# Reading a minibinder's interface with a YhcG N-terminal domain-containing protein

The binder covers a largely helical surface on its target, a bacterial YhcG N-terminal domain-containing protein. Aromatic and aliphatic side chains dominate this surface, and adjoining loops offer both hydrophobic patches and exposed backbone. All structures and binding outcomes here are computed predictions, not experimental measurements.

Target sequence: MSDNPVSLVPAPEGYANWLGELKKRIHSAQQRAALAVNRELVLLYWQIGRDILQRQAEQGWGAKVIERLAHDLRTAFPEMKAFLAPT

Starting binder, 84 residues in three helices: DKTLEEAQREAQEVQEKILAKARRETGGKASEKKIEASLNALMALLAIKAWQKLKAKGIVGPEPTDESLAIFLTAFIEEMKKQL

Structure prediction before any mutation:
């Protein structure tokens, strides 16, 4: 068995709705702020991280959900590969 | 040590370097809106990594105060710099 099929794990309960709201927040931040790192943008990222940690503790979202999220965001935002560190 | 304002300025500088790199890597073919949206998506992933490191050190507050945001943003900048 492969040890790392993480990109293909089933979405946990509530994940699809959560991802949809995250995509909306990402697009809304783009419209409001021309990439200024202000308190509002910092607060957005702080809340995203806190929400993930809470779901890990309360709903059993494991590390493989984070791998799924990375895959889904790269799919939704393909230009992210231009930001990746050289391999 | 850093105030929130100082961390915001540093994050802005690092973000601008990441954007410059992305514009070079895409050769100017991708629209600015797509690049900006993709940057925000990347930042969300980096925020999760920063939070995981802070939680592992026991350095997490439940409230988004200027102090806790500054601590978070400092860890976030560390993750951003890895993209350069």
């Amino acid at each position: 068995m492969s040890d790392n099929p993480v990109s293909l794990v089933p979405a946990p309960e509530g994940y699809a709705n959560w991802l949809g709201e995250l995509k909306k927040r990402i697009h809304s931040a783009q419209q409001r702020a021309a990439l200024a790192v202000n308190r509002e943008l910092v607060l957005l990222y702080w809340q995203i991280g806190r929400d993930i940690l809470q779901r890990q503790a309360e709903q059993g979202w494991g590390a493989k959900v984070i791998e799924r999220l990375a895959h889904d965001l790269r799919t939704a935002f393909p230009e992210m590969k231009a930001f990746l560190a050289p391999t | 040590d850093k105030t929130l304002e100082e961390a915001q300025r540093e994050a802005q500088e690092v973000q601008e370097k990441i954007l410059a790199k992305a514009r070079r890597e895409t050769g100017g073919k991708a629209s600015e809106k797509k690049i900006e949206a993709s940057l925000n998506a990347l930042m969300a992933l980096l925020a999760i990594k920063a939070w995981q490191k802070l939680k592992a050190k026991g350095i997490v507050g439940p409230e988004p105060t200027d102090e806790s945001l500054a601590i978070f943003l400092t860890a976030f900048i560390e993750e951003m710099k890895k993209q350069l």

Binder helix 1 follows the target loop around L35 and V37 and reaches target F83. Helix 2 crosses the middle of the site, and helix 3 covers target V42, Y45 and W46. Every mutation is in the binder and is judged against the reference, the best design so far, beginning with the starting sequence.

## Trial 1: L45F

Binder L45, in helix 2, rests against target L69, A70 and L73. Under L45F, predicted affinity holds about level, and leucine stays. The ring keeps those partners and also reaches target I66 and L84. There seems to be room for a larger hydrophobic residue, but no clear reward for it.

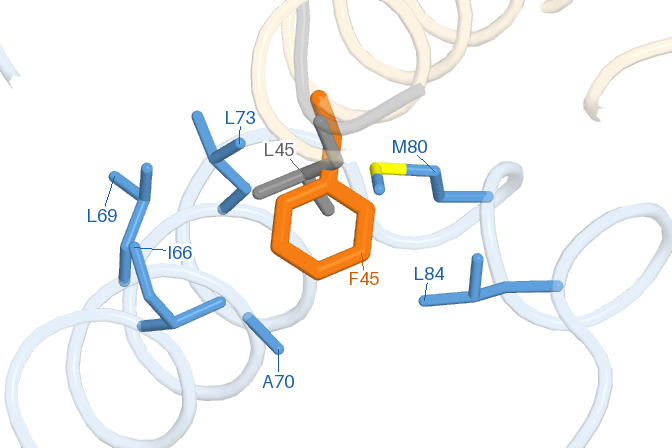
L45F, with the old side chain in gray, the new one in orange, and target I66, L69, A70, L73, M80 and L84 in blue. The close-ups each come from a single predicted structure, whose polar contacts are dashed; the discussion ignores those that don't recur across predictions.

## Trial 2: A47V

Binder A47, also in helix 2, sits against target Y45. The predicted outcome for target engagement is a loss, so alanine is retained. Valine still touches the tyrosine, but the hydrogen bond from binder N40 to that residue disappears. A β-branched side chain may crowd this close approach, and it also suits a helix less well.

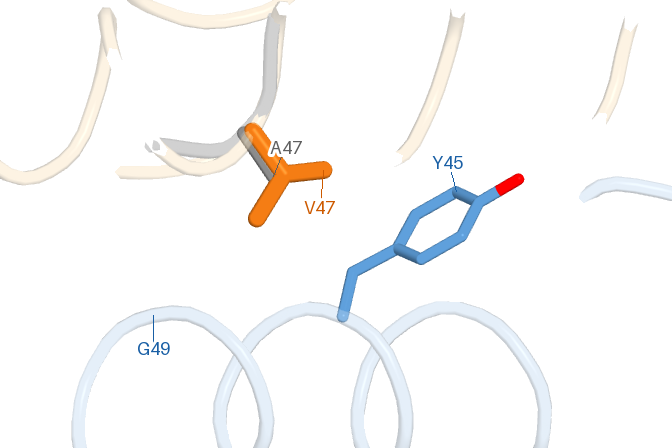
A47V beside target Y45 and G49.

## Trial 3: A37E

Binder A37, early in helix 2, touches target F77. The computed change in binding is negligible, and the reference stands. Glutamate keeps that contact, meets target Q30 and hydrogen-bonds to target H27. Meanwhile the backbone of binder K33 loses its bond to target Q30, so the changes may offset each other.

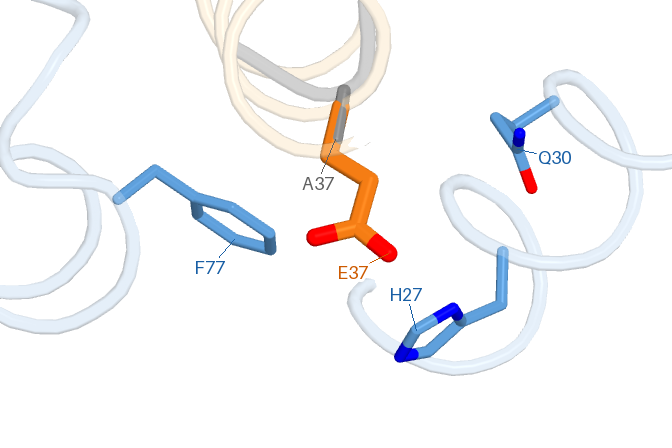
A37E with target H27, Q30 and F77.

## Trial 4: Q8M

In helix 1, binder Q8 hydrogen-bonds to the backbone of target V37 and leans on N38. Q8M appears to have little effect on predicted binding and is not kept. Methionine gives up the bond and lies against target N38, R39 and V42, perhaps compensating through packing.

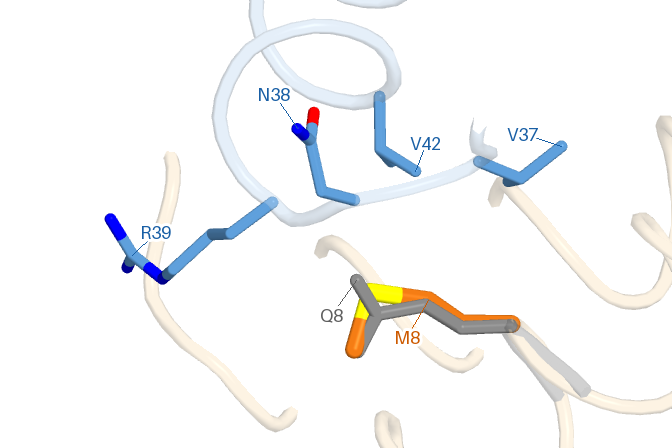
Q8M with target V37, N38, R39 and V42.

## Trial 5: W51E/P64M

Binder W51, in helix 2, covers target W46, G49, R50 and L53 and bonds to the W46 backbone. Binder P64, in the following loop, touches target L43 and W46, while its backbone bonds to target R39. Under the pair, modelled affinity scarcely moves, and neither is adopted.

Glutamate hydrogen-bonds to target W46 and retains the other three neighbours. Methionine preserves the loop's packing but not its bond. Tryptophan therefore looks replaceable, although opposing effects could be hidden in the pair.

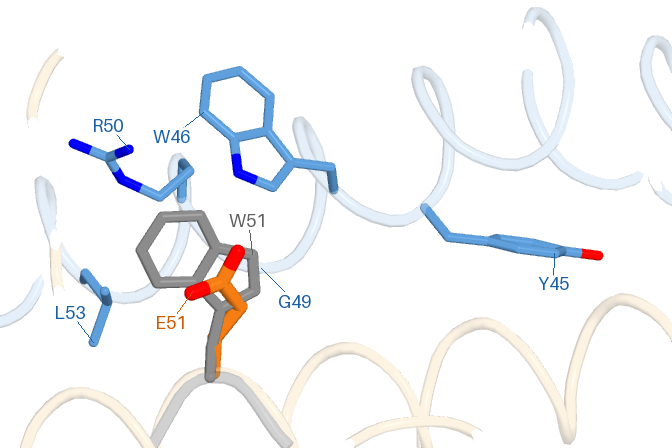
W51E with target Y45, W46, G49, R50 and L53.

## Trial 6: K82F

Binder K82, near the end of helix 3, only grazes target A85. The predicted outcome for engagement is essentially no change, and lysine remains. Phenylalanine finds no lasting partner on the target, presumably because the position is too peripheral.

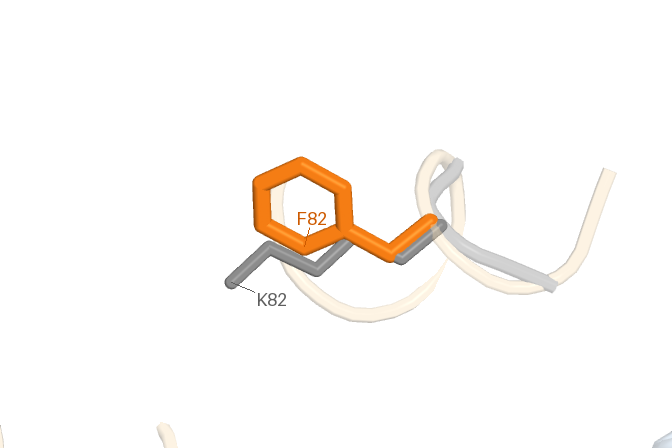
K82F, with no target residue near enough to be drawn.

## Trial 7: F72G

Binder F72 projects from helix 3 onto target V42, Y45 and W46. The computed change in binding is a decrease, and the mutation is dropped. Glycine makes no stable contact with the target. Removing the ring probably leaves this hydrophobic patch poorly covered, and glycine's flexibility may also weaken the helix.

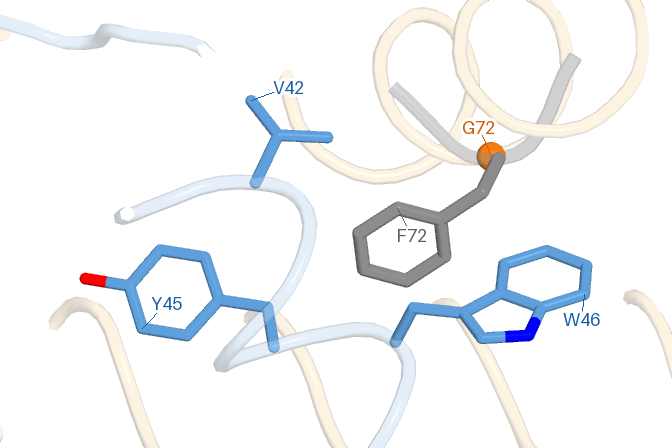
F72G opposite target V42, Y45 and W46.

## Trial 8: A11I/K21E

In helix 1, binder A11 touches target V37, and binder K21 hydrogen-bonds to the backbone of target L84. Together the mutations appear to impair predicted binding severely, and both are discarded.

Isoleucine still meets target V37, but glutamate has no steady partner, and binder Q8 loses its bond to the target V37 backbone. The extra bulk may disturb the fit against that loop, while glutamate cannot replace lysine as a donor to a backbone carbonyl. Either or both could be responsible.

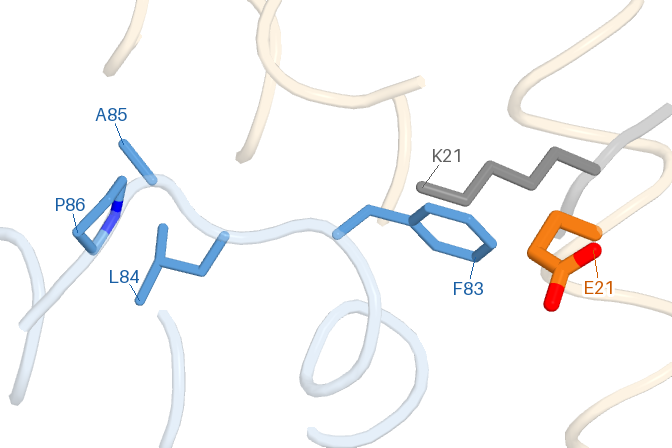
K21E near target F83, L84, A85 and P86.

## Trial 9: K33D

Binder K33, near the start of helix 2, bonds through its backbone to target Q30. Under K33D, expected affinity stays about the same, leaving the reference in place. Aspartate only brushes target Q30, which now contacts binder A37. The lost bond seems to contribute little.

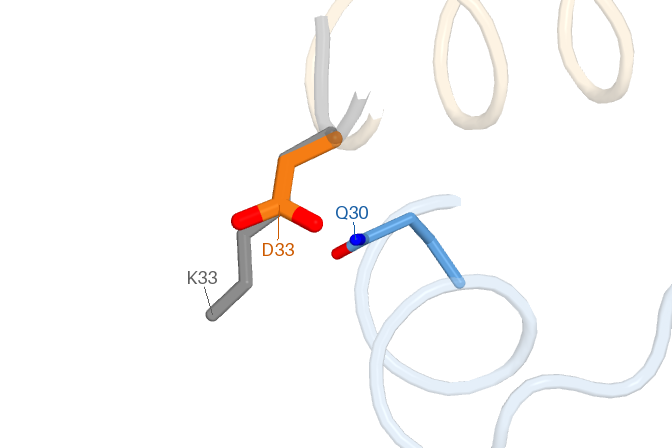
K33D beside target Q30.

## Trial 10: I18L

Binder I18, in helix 1, lies against target F83. The predicted outcome for engagement is an improvement, and this variant becomes the reference. Leucine contacts the same ring, while binder K21 and S38 gain hydrogen bonds to the target backbone at F83 and M80, respectively. Moving the side chain's branch outward may let this region seat more comfortably, helped by leucine's greater preference for helices.

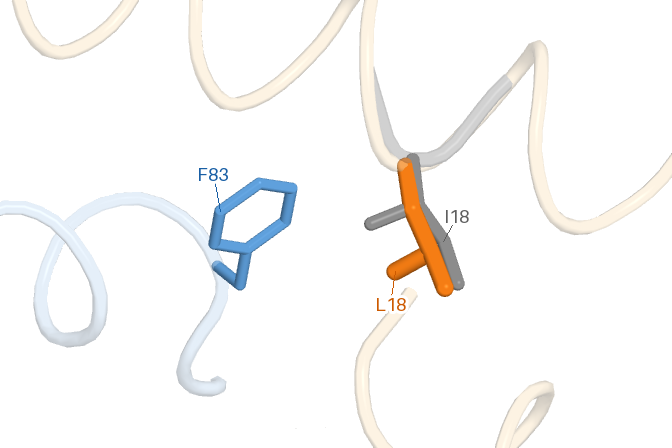
I18L against target F83.

## Trial 11: N40K/W51M

In helix 2, binder N40 hydrogen-bonds to target Y45, while binder W51 spans target W46, G49, R50 and L53. Computed binding increases, and both mutations join I18L in the reference.

Lysine reaches the backbone of target Q31 and lies along Q31 and L35. Methionine covers the same residues as tryptophan, without its bond to the target W46 backbone. Longer reach at one position or more adaptable packing at the other could explain the gain, but the trial does not separate them.

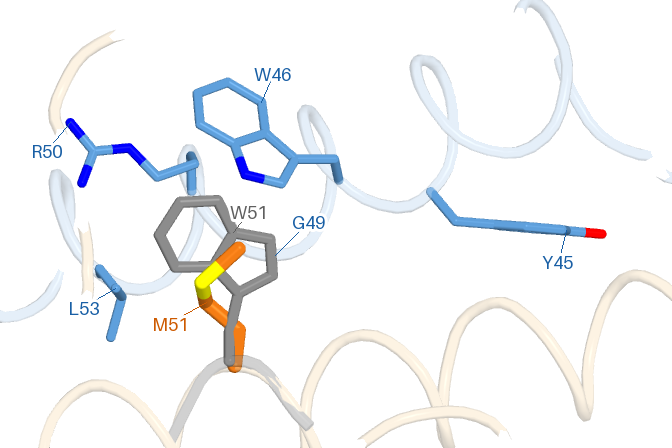
W51M with target Y45, W46, G49, R50 and L53.

## Trial 12: Q8K/K40Q

Binder Q8 and K40 bond to the target backbone at V37 and Q31, respectively. The pair appears to leave predicted binding much as it was and is not carried forward. The new lysine touches target V37 and N38 without the bond, while glutamine keeps target L35 and bonds to Y45. Both positions seem to allow alternative polar arrangements.

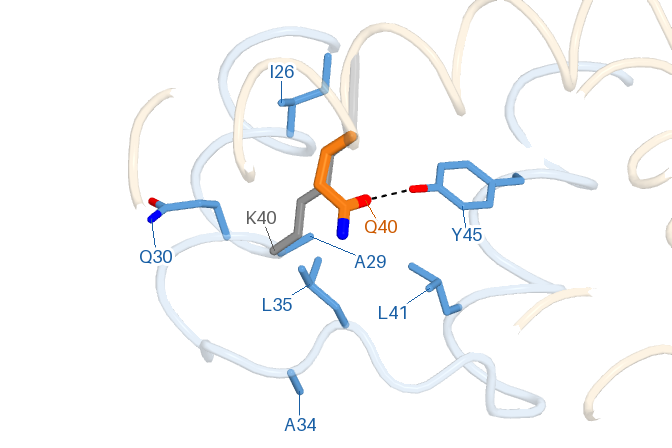
K40Q among target residues including A29, Q30, L35 and Y45.

## Trial 13: Q52N

Binder Q52, late in helix 2, hydrogen-bonds to target Q56 and touches I66. Under Q52N, predicted affinity hardly shifts, so glutamine stays. Asparagine preserves both interactions, suggesting that either amide can span the gap.

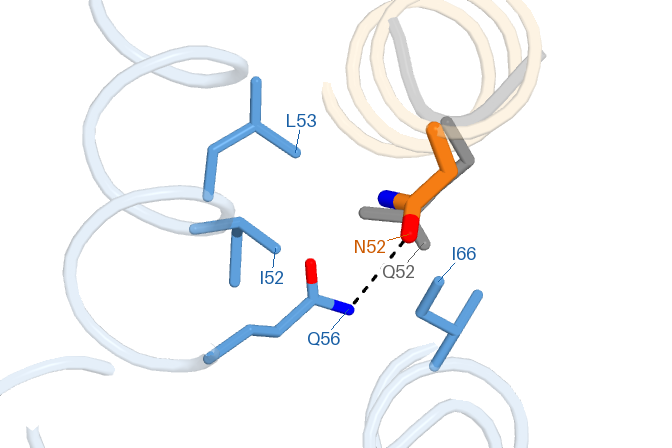
Q52N with target I52, L53, Q56 and I66.

## Trial 14: K34R

Binder K34, early in helix 2, lies alongside target E79. The modelled outcome for engagement is no appreciable change, and lysine is kept. Arginine adds a salt bridge to that glutamate. At the rim of the site, competition from water may leave such a pair with little net value.

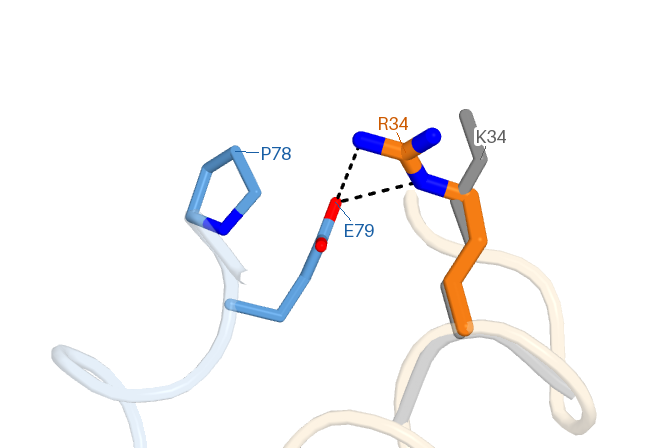
K34R beside target P78 and E79.

## Trial 15: M51F

Binder M51 lies over target W46, G49, R50 and L53. The computed change in binding is a decrease, so methionine remains. Phenylalanine has the same partners, but the neighbouring binder loop changes its contacts: V60 leaves target R50, P64 loses its backbone bond to target R39, and P62 gains one to target R50. Size alone is an uncertain explanation, since tryptophan also fits here. The phenyl ring may simply adapt less well than methionine.

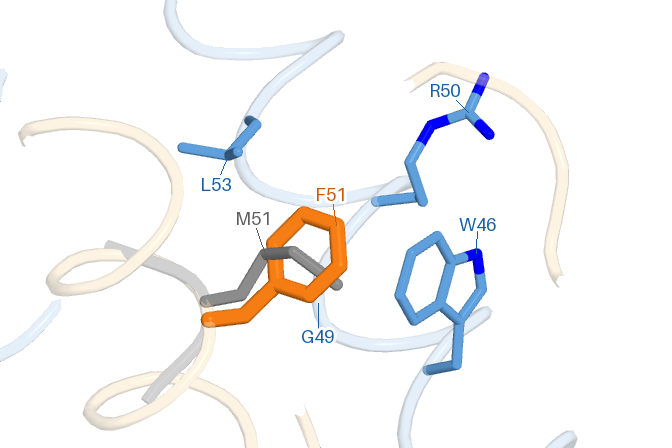
M51F over target W46, G49, R50 and L53.

## Trial 16: Q8A

Binder Q8 still bonds to the target V37 backbone and touches target N38. Q8A appears to make little difference to predicted binding, and the reference is unchanged. Alanine only skims target V37. Together with the methionine and lysine variants, this suggests that the glutamine's hydrogen bond is dispensable.

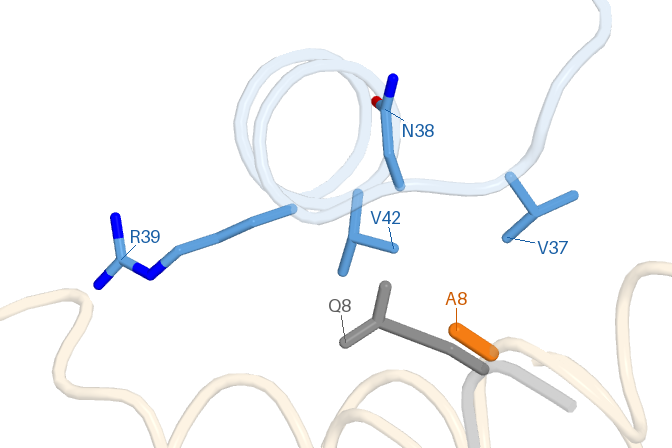
Q8A with target V37, N38, R39 and V42.

## Trial 17: Q15V

In the reference, binder Q15 in helix 1 hydrogen-bonds to the backbone of target L35. Under Q15V, predicted affinity moves upward, and the mutation enters the reference.

Valine nestles against target L35 and V37, while binder Q12 picks up a bond to the target L35 backbone and binder A44 meets target Y45. The gain plausibly comes from covering the loop's hydrophobic side chains while a neighbour keeps its backbone satisfied.

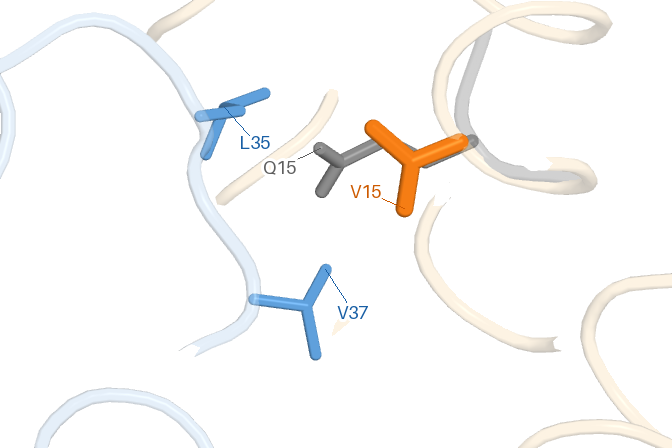
Q15V against target L35 and V37.

## Trial 18: E36I

Binder E36, in helix 2, makes only glancing contact with target A34 and L35. The predicted outcome for engagement is effectively no change, and glutamate stays. Isoleucine forms no persistent target contact, so its hydrophobic surface probably goes unused.

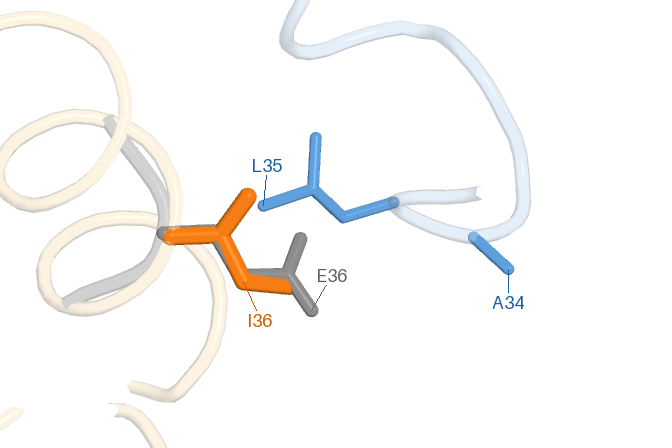
E36I near target A34 and L35.

## The overall best design

The best design carries Q15V/I18L/N40K/W51M. It is predicted to bind far better than the starting binder, and its interface is modelled with confidence.

Final sequence: DKTLEEAQREAQEVVEKLLAKARRETGGKASEKKIEASLKALMALLAIKAMQKLKAKGIVGPEPTDESLAIFLTAFIEEMKKQL

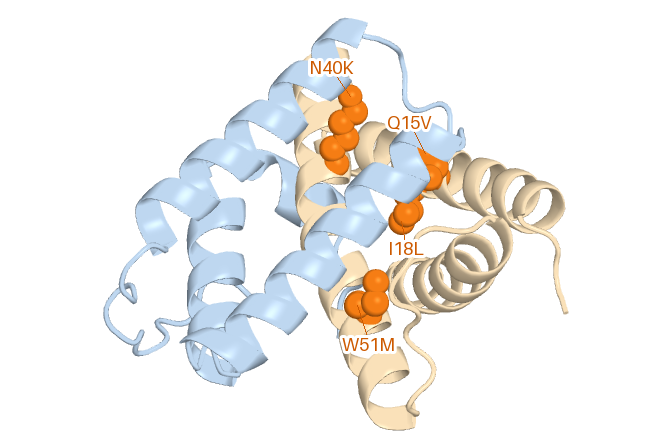
The final complex, with the target in pale blue, the binder in pale orange, and side chains that differ from the start as orange spheres.

## What this target wants from a binder

The predictions favor well-fitted hydrophobic side chains: binder V15 against target L35 and V37, binder L18 against target F83, and binder F72 over target V42, Y45 and W46. In binder helix 2, they prefer small alanine to valine at 47 and flexible methionine to phenylalanine at 51, and accept either leucine or phenylalanine at 45. A long polar residue suits binder position 40, although lysine's gain is seen only together with W51M.

Around this core, binder Q12, K21 and S38 bond to the target backbone, and binder D66 pairs with target R39, though none is tested alone. Added polar bonds at binder 34 or 37 and hydrophobic residues at 36 or 82 bring no predicted benefit.

The predictions argue against stripping the ring from binder 72, branching at 47, placing phenylalanine at 51 and, most strongly, combining A11I with K21E.